Our target is a four helix bundle protein from Bacillaceae.

The target's sequence: MNFTKKGDDGTMANFRNEQAYILAIEVVQDIYRIIGIVPENERSLVDQGVRAINSVILNIAEGFGQIYRGKRVNNLNDALASAMEVMAFLDILLQIGYLNQEEYRSINYKLYRISKRLRDLNNQEIERLVNGEKYTALIGKK

The starting minibinder's sequence: MLSREEVLRYLSLYSEFEKEFGKGGNVKQAAAFLSRYLTPEQVEKALDIFYPGDPELLEYKRR

This is the structural model for those sequences.
């Protein structure tokens, strides 16, 4: 499936090939590794970070399933906002000692790439809306 | 056709609607919310971005 080539409006049914999704799954793995060293009585802190990364993933998947382009843009914007929330969560983990500087930089770079990709995708979708393309390519799929 | 500024404004307003009503909001709820900030003509344009071809939107356009 030639999902990411020029002019592709995200017609792939399988969001699993989207680079932002792939990177977000890697960040899930990173966060769960860190959770293993956080005491259970500090679970509320961890729960916030888990909710944020899950929100990135779920909003990407939802956005790729949208028939209406305006709703796709909102899903991708929500994913981007959640990615910023994950970055803030990493800052907290670094400050309180659950994340060392090397791990912080590695995970934060993945989030930077996620954010850039989501921003680029959303800009493309906004331009399509400006051009009157209010339906995604999914409108004709079975 | 919509200008880029119009598209961005309508996207922003709809995002605020979703924060208040959740992602399951319908055309009537969206129209009521958008009417606080937009003229009736602008409300129709904005709804056309988020609910194109929706039967409730077609009914709303008839007023």

Every structure and every change in binding you will meet here is a computed prediction, unconfirmed by measurement.

We begin with F50Q and P52M, made on the starting design, our template until something beats it. The binder's F50, in helix 3, rests on target G70, and P52, in the following loop, lies against target Y68, K134 and Y135, with a backbone hydrogen bond to Y135. Together, these mutations are predicted to impair binding severely. The variant has no reliable docked pose. Glutamine puts a polar group on a nonpolar contact and methionine gives up proline's rigidity, so either could be responsible.

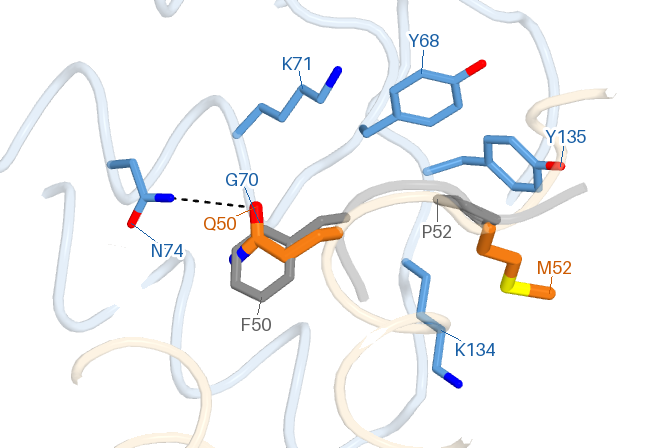
P52M and F50Q near target Y68, G70, K134 and Y135, with old side chains in gray, new ones in orange and target residues in blue. Dashes in these pictures mark polar contacts in a single prediction; the description keeps to bonds found in a majority of the models.

Next come R4L and K23Y. R4, in helix 1, forms a salt bridge with target E127, while the loop residue K23 pairs with target E62 and D78 and hydrogen-bonds to N59. If the binder takes on both mutations, its engagement will likely be impaired. No clear binding mode emerges, plausibly because neither leucine nor tyrosine offers those acidic groups a positive charge.

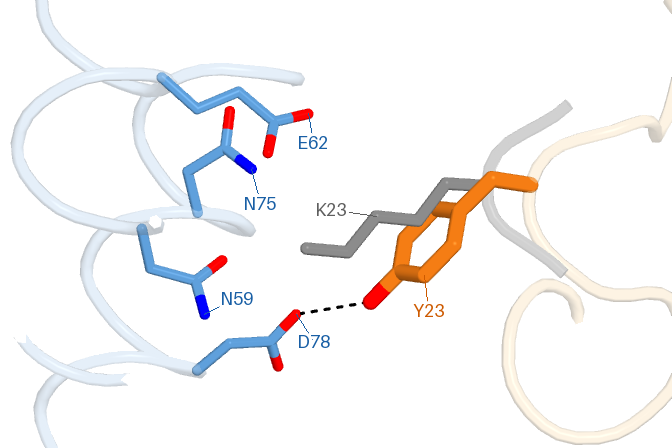
K23Y beside target N59, E62 and D78.

Now consider L2M with V7G. L2, near the binder's N-terminus, only grazes target V130, whereas V7, in helix 1, nestles against target L129 and V130. We expect this variant to fall short of the template in binding. Its placement is uncertain. I suspect the glycine, which removes a hydrophobic contact and tends to loosen a helix.

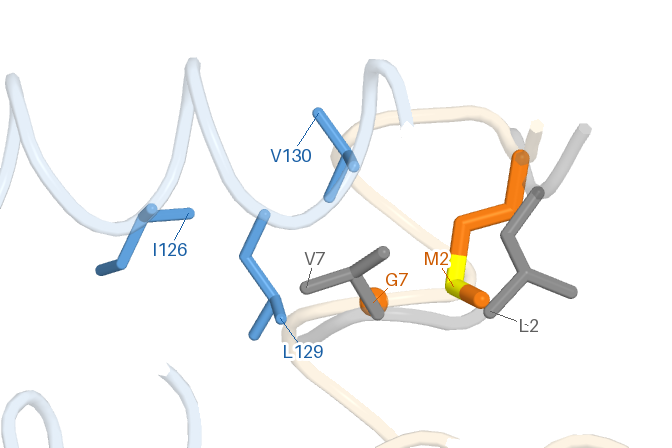
V7G and L2M with target I126, L129 and V130.

What about E18S and D48Y? E18, in helix 1, hydrogen-bonds to target N74 but sits near the like charge of D78. D48, in helix 3, lies against target K134 and forms a salt bridge with it. The binding outlook is likely negative. The model cannot settle on a pose, and any relief from repulsion may be outweighed by removing the lysine's charged partner.

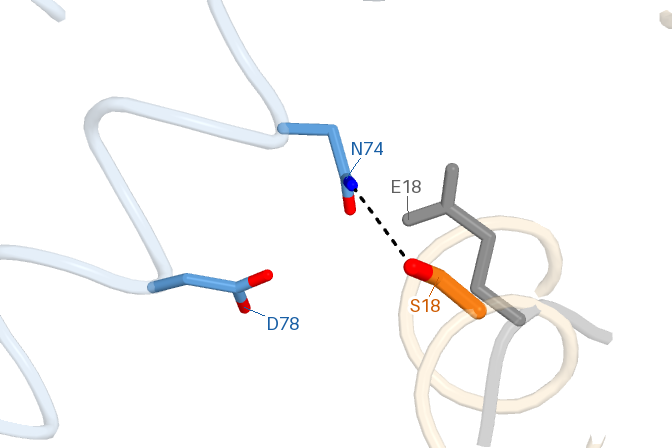
E18S next to target N74 and D78.

We return to the binder's V7, on target L129 and V130, with V7E, and add G53K at a loop glycine that just brushes target Y135. In the prediction, this variant binds far worse than the template. It finds no dependable position. Burying glutamate against hydrocarbon is costly, and the loop may also need glycine's backbone freedom.

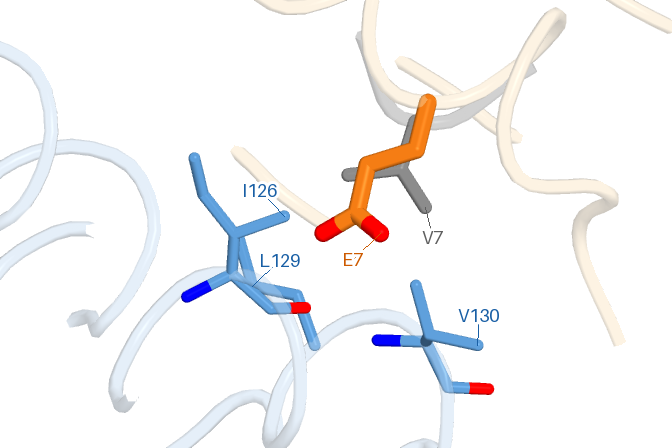
V7E near target I126, L129 and V130, with the variant laid onto the earlier design's pose.

F50M and P52V revisit the binder's contact with target G70 and its proline among target Y68, K134 and Y135. The pair sharply weakens predicted binding. Again we get no trustworthy complex. Both replacements are hydrophobic, which suggests that shape or loop geometry matters here beyond simple greasiness.

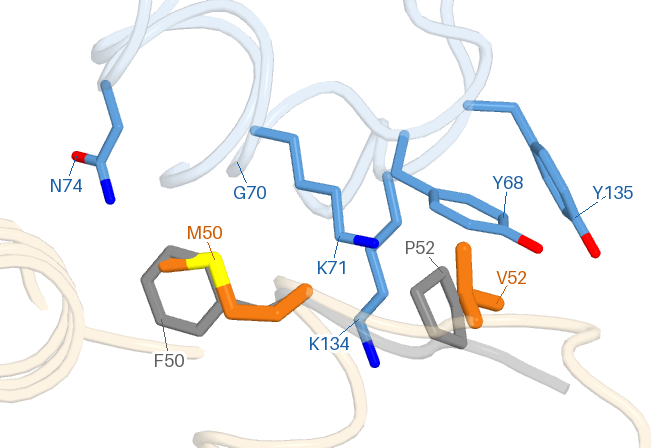
P52V and F50M with target Y68, G70, K134 and Y135.

Take R4D with P52Y, changing the arginine that pairs with target E127 and that same proline beside the target's tyrosines. With these mutations, engagement will likely be greatly impaired. The docking is unresolved. Aspartate would face a like charge, and tyrosine probably cannot reproduce proline's compact turn.

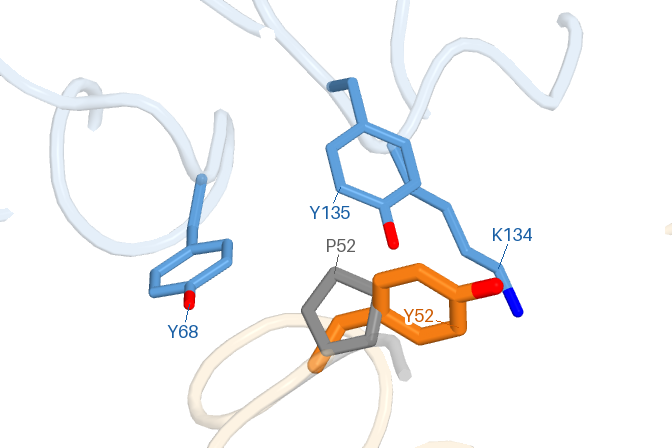
P52Y among target Y68, K134 and Y135.

Then we have L8Y and P52G. L8, in helix 1, leans on target I126, and P52 still meets target Y68, K134 and Y135. Given these mutations, the variant is expected to bind less well than the template. No convincing pose appears. Tyrosine may be too bulky at position 8, while glycine loses both the ring's contacts and its constraint. Large or small, each proline replacement has accompanied a loss, though always with a second mutation.

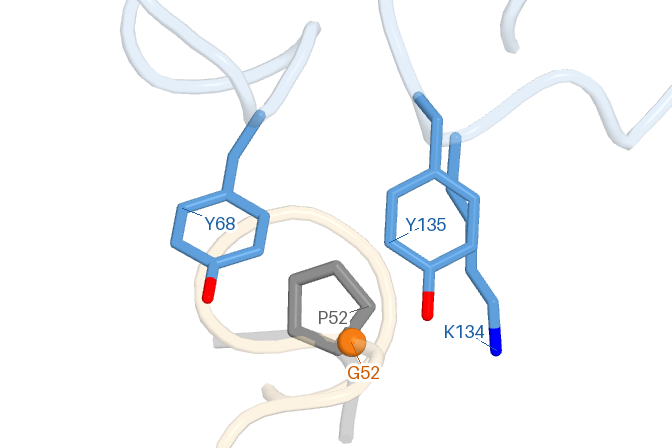
P52G beside target Y68, K134 and Y135.

I49V and F50L trim neighbors in helix 3 that touch target L129 and G70, respectively. Here the outlook for binding is positive, and this variant becomes the template. V49 and L50 keep those partners. Elsewhere, binder R4 gains a hydrogen bond to target N123 and contact with I126, and binder L11 trades target I126 for G70. Binder E18 no longer crowds target D78, although K23 loses its bond to target N59. Smaller hydrophobic side chains may let the helices seat more comfortably, but we cannot divide the credit.

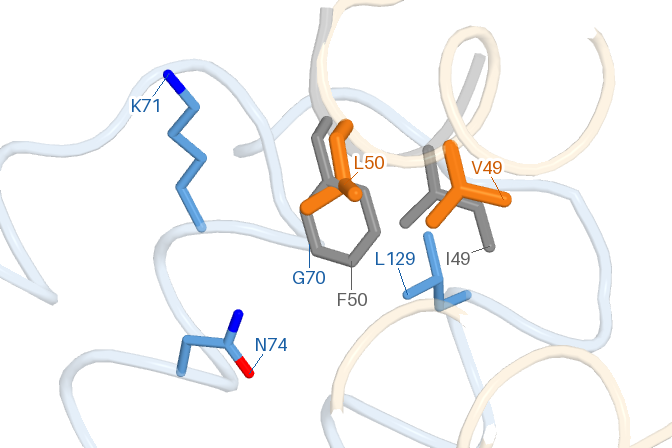
F50L and I49V with target G70, K71 and L129.

On this template, L50F restores the ring over target G70, and G53A adds a methyl group to the loop grazing target Y135. The modelled binding is far worse than the template's. There is no well-defined pose. Since the starting design docks with phenylalanine, I lean toward the alanine as the greater problem, perhaps because it restricts the turn.

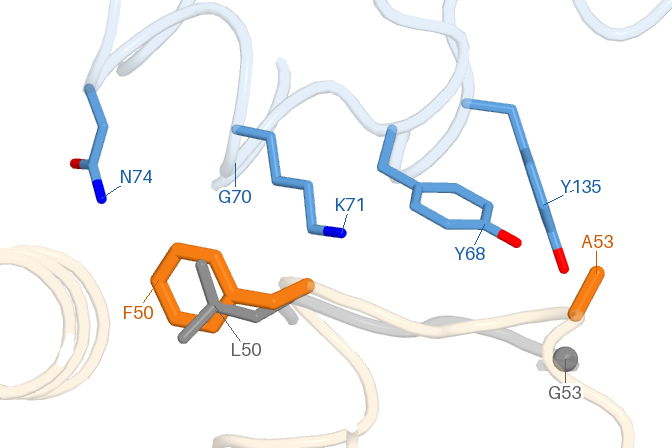
L50F and G53A near target Y68, G70 and Y135.

Our next mutations are M1K and Y51M. The binder's terminal M1 touches target N131, and Y51, in the loop after helix 3, lies against target K71. This pair is predicted to improve binding, so we carry both forward. K1 makes no consistent contact, M51 now meets target Y68, and binder R4 gives up its contacts with target N123 and I126. Flexible methionine may fit well against the aromatic ring, though the contacts alone do not explain the gain.

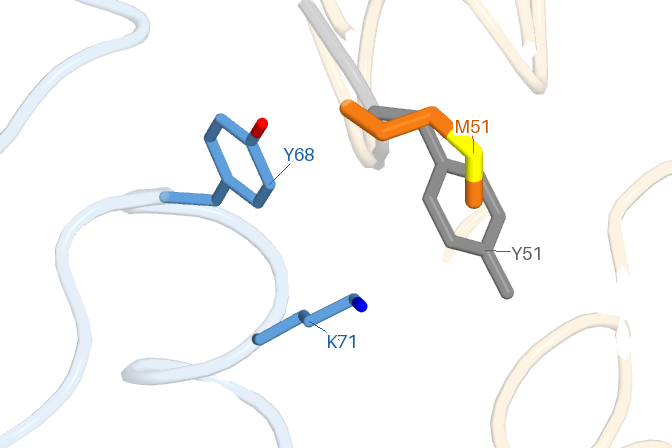
Y51M with target Y68 and K71.

Now we try V7Y and E18R in helix 1. V7 sits on target L129 and V130, while E18 has no regular partner in this template. If the binder adopts these, its engagement will likely suffer badly. The complex cannot be placed with confidence. Alongside the glycine and glutamate variants, this suggests that position 7 wants a modest hydrophobic side chain, although arginine may contribute to the loss.

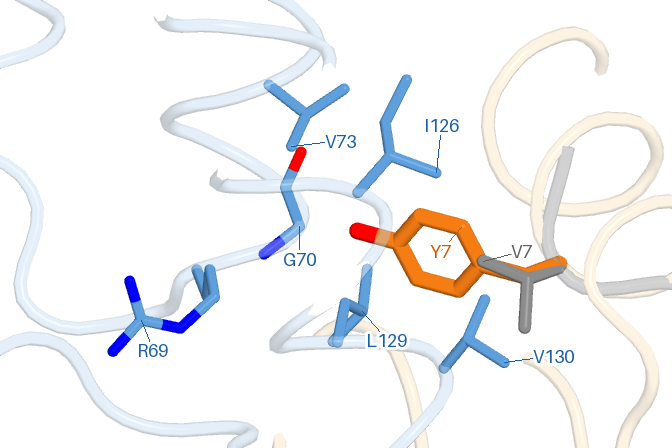
V7Y near target V73, I126, L129 and V130, with the variant laid onto the earlier design's pose.

V49I and L50F put back the original helix 3 residues, where valine touches target L129 and leucine touches G70. We expect the variant to trail the template in binding. I49 keeps L129 and adds a backbone hydrogen bond to target G70, and F50 reaches both G70 and K71. Binder L11 regains target I126 but loses its backbone hydrogen bond to N74, while binder Y14 and D54 lose target K71 and Y68, respectively. Extra bulk seems to help locally while disturbing the wider fit.

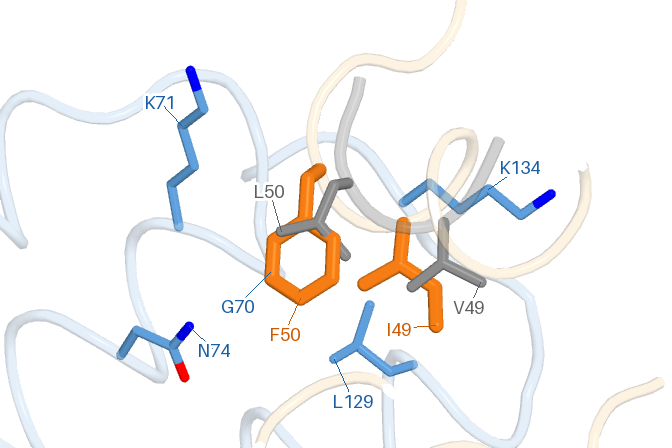
L50F and V49I with target G70, K71 and L129.

Let us turn to Y14R and D48P. Y14, in helix 1, rests against target K71, and D48, in helix 3, currently only skims target K134. The binding forecast is strongly negative. No credible pose is found. Arginine would bring positive charge toward a lysine, and proline could distort the helix that presents V49 and L50.

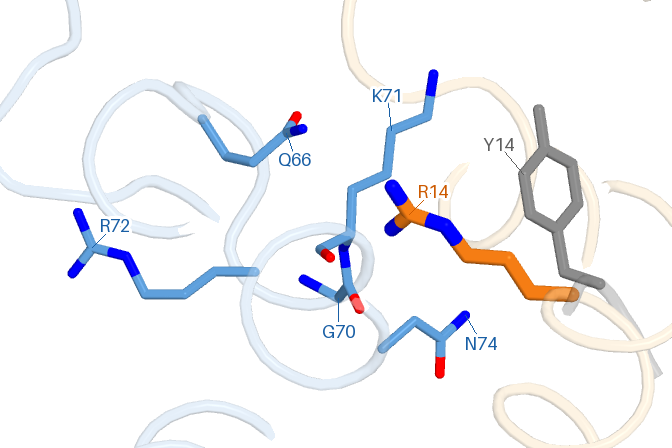
Y14R near target G70, K71 and R72, with the variant laid onto the earlier design's pose.

Q42E, in helix 3, and L57F, in helix 4, change residues with no lasting target contact. This variant is computed to bind better than the template, and replaces it. Neither new residue engages the target. However, binder R4 recovers target I126, and D48 regains its contact and salt bridge with target K134, while P52 and D54 lose hydrogen bonds to target Y135 and Y68, respectively. The effect is presumably indirect, and these contacts leave its cause open.

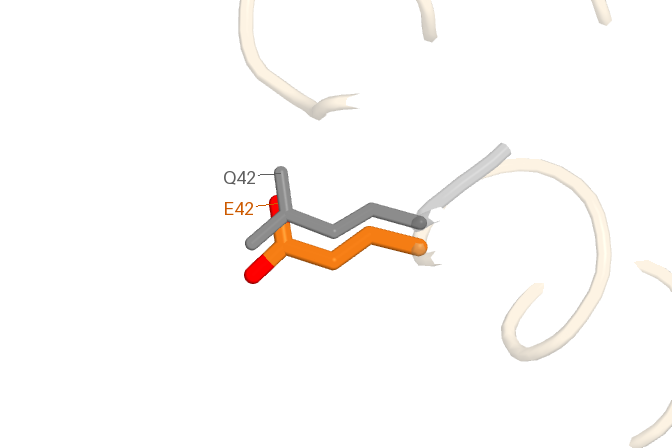
Q42E, with no target residue close enough to be drawn.

Consider A30R with G53D. A30, in helix 2, has no steady target partner, but the backbone of G53 now hydrogen-bonds to target Y135. These mutations greatly reduce predicted binding. The pose is left undetermined. Lysine, alanine and aspartate at position 53 have all accompanied large losses, which points to a need for glycine itself, though arginine could also upset the binder's fold.

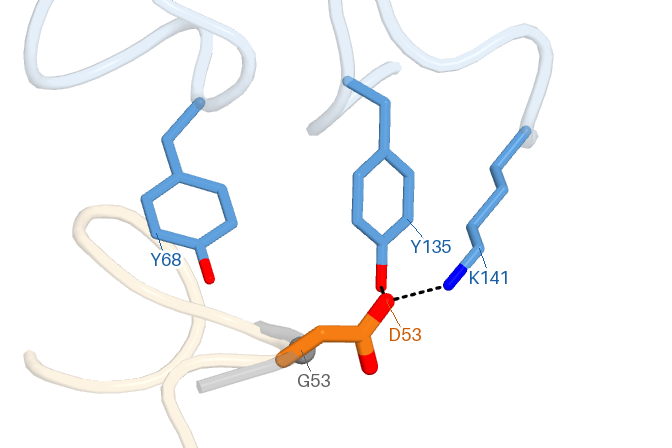
G53D near target Y68, Y135 and K141.

With V49F and L50H, we put rings where the binder's valine meets target L129 and its leucine meets G70 and K71. Engagement with the target will likely be much poorer. F49 still touches L129, but H50 keeps only G70. Binder R4 slips off target I126, L11 loses its bond to target N74, and D48 no longer lies against target K134. The rings may wedge the surfaces apart, and histidine is also more polar than leucine.

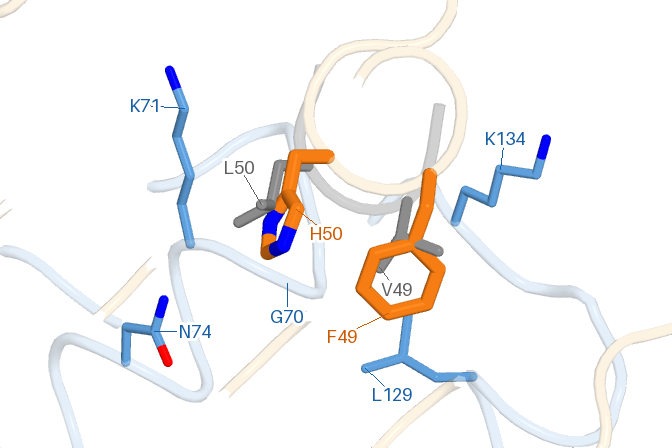
L50H and V49F with target G70, K71 and L129.

Next are L11F and L50N. L11, in helix 1, fits against target G70, V73 and L129, with a backbone hydrogen bond to N74, and L50 covers target G70 and K71. The variant is expected to fall far below the template in binding. It yields no reliable arrangement. Phenylalanine may overfill its space, while asparagine brings an amide to a surface that appears to prefer hydrocarbon.

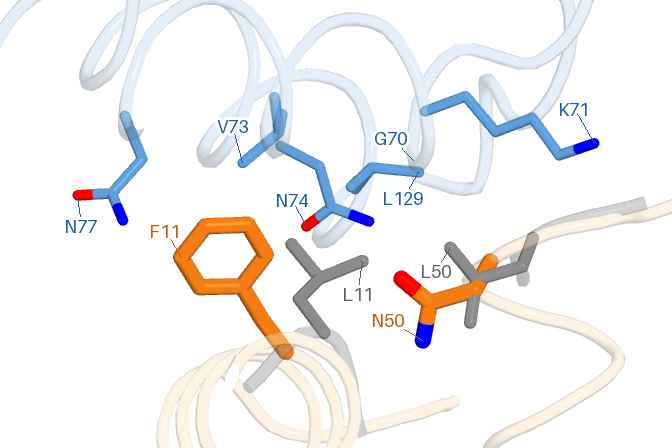
L11F and L50N with target G70, K71, V73 and L129.

L11V shortens that same leucine on target G70, V73 and L129, and D48N neutralizes the binder's salt bridge partner for target K134. The outlook for binding is decidedly negative. V11 touches target V73, N74 and N77 but no longer G70 or L129, and N48 only brushes K134. Binder V7 shifts from target V130 to I126, while binder S15 and E18 gain hydrogen bonds to target D78 and N74, respectively. These new bonds apparently cannot make up for the lost hydrophobic reach and charge pairing.

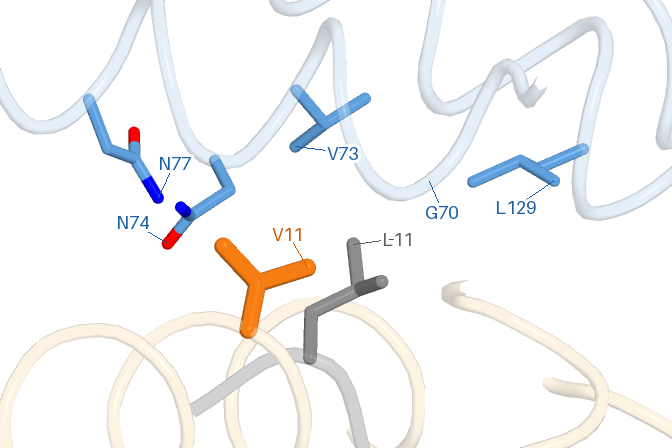
L11V among target G70, V73, N74, N77 and L129.

The best design overall therefore carries M1K, Q42E, I49V, F50L, Y51M and L57F. It is predicted to bind far better than the starting design, with a confidently modelled interface.

Its sequence: KLSREEVLRYLSLYSEFEKEFGKGGNVKQAAAFLSRYLTPEEVEKALDVLMPGDPEFLEYKRR

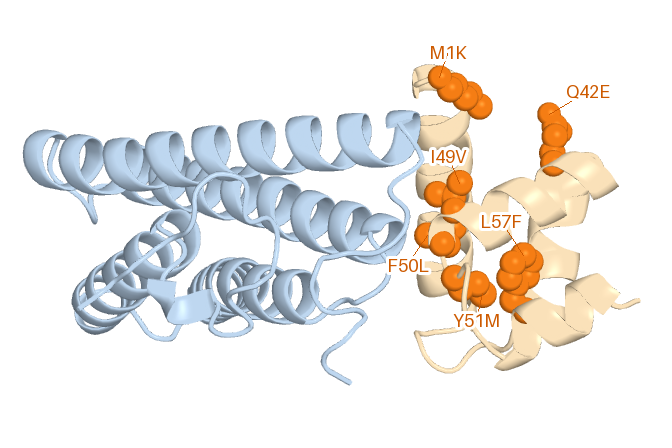
The whole final complex, with the target in pale blue, the binder in pale orange and side chains that differ from the start as orange spheres.

So what does this target want? Bearing in mind that the mutations came in pairs, the predictions favor small to medium aliphatic side chains at the center: binder V7, L8, L11 and V49 against the target's V73, I126, L129 and V130, and L50 over target G70 and K71. They also favor a loop with M51 on target Y68, P52 among target Y68, K134 and Y135, and glycine at 53, whose backbone meets Y135.

Around that core, the favored design keeps binder Y14 on target K71 and matches charges, with binder R4 to target E127, K23 to E62, and D48 to K134. The predictions argue against rings or polar groups in the aliphatic core, shortening V7 or L11, replacing P52 or G53, and removing or reversing those paired charges.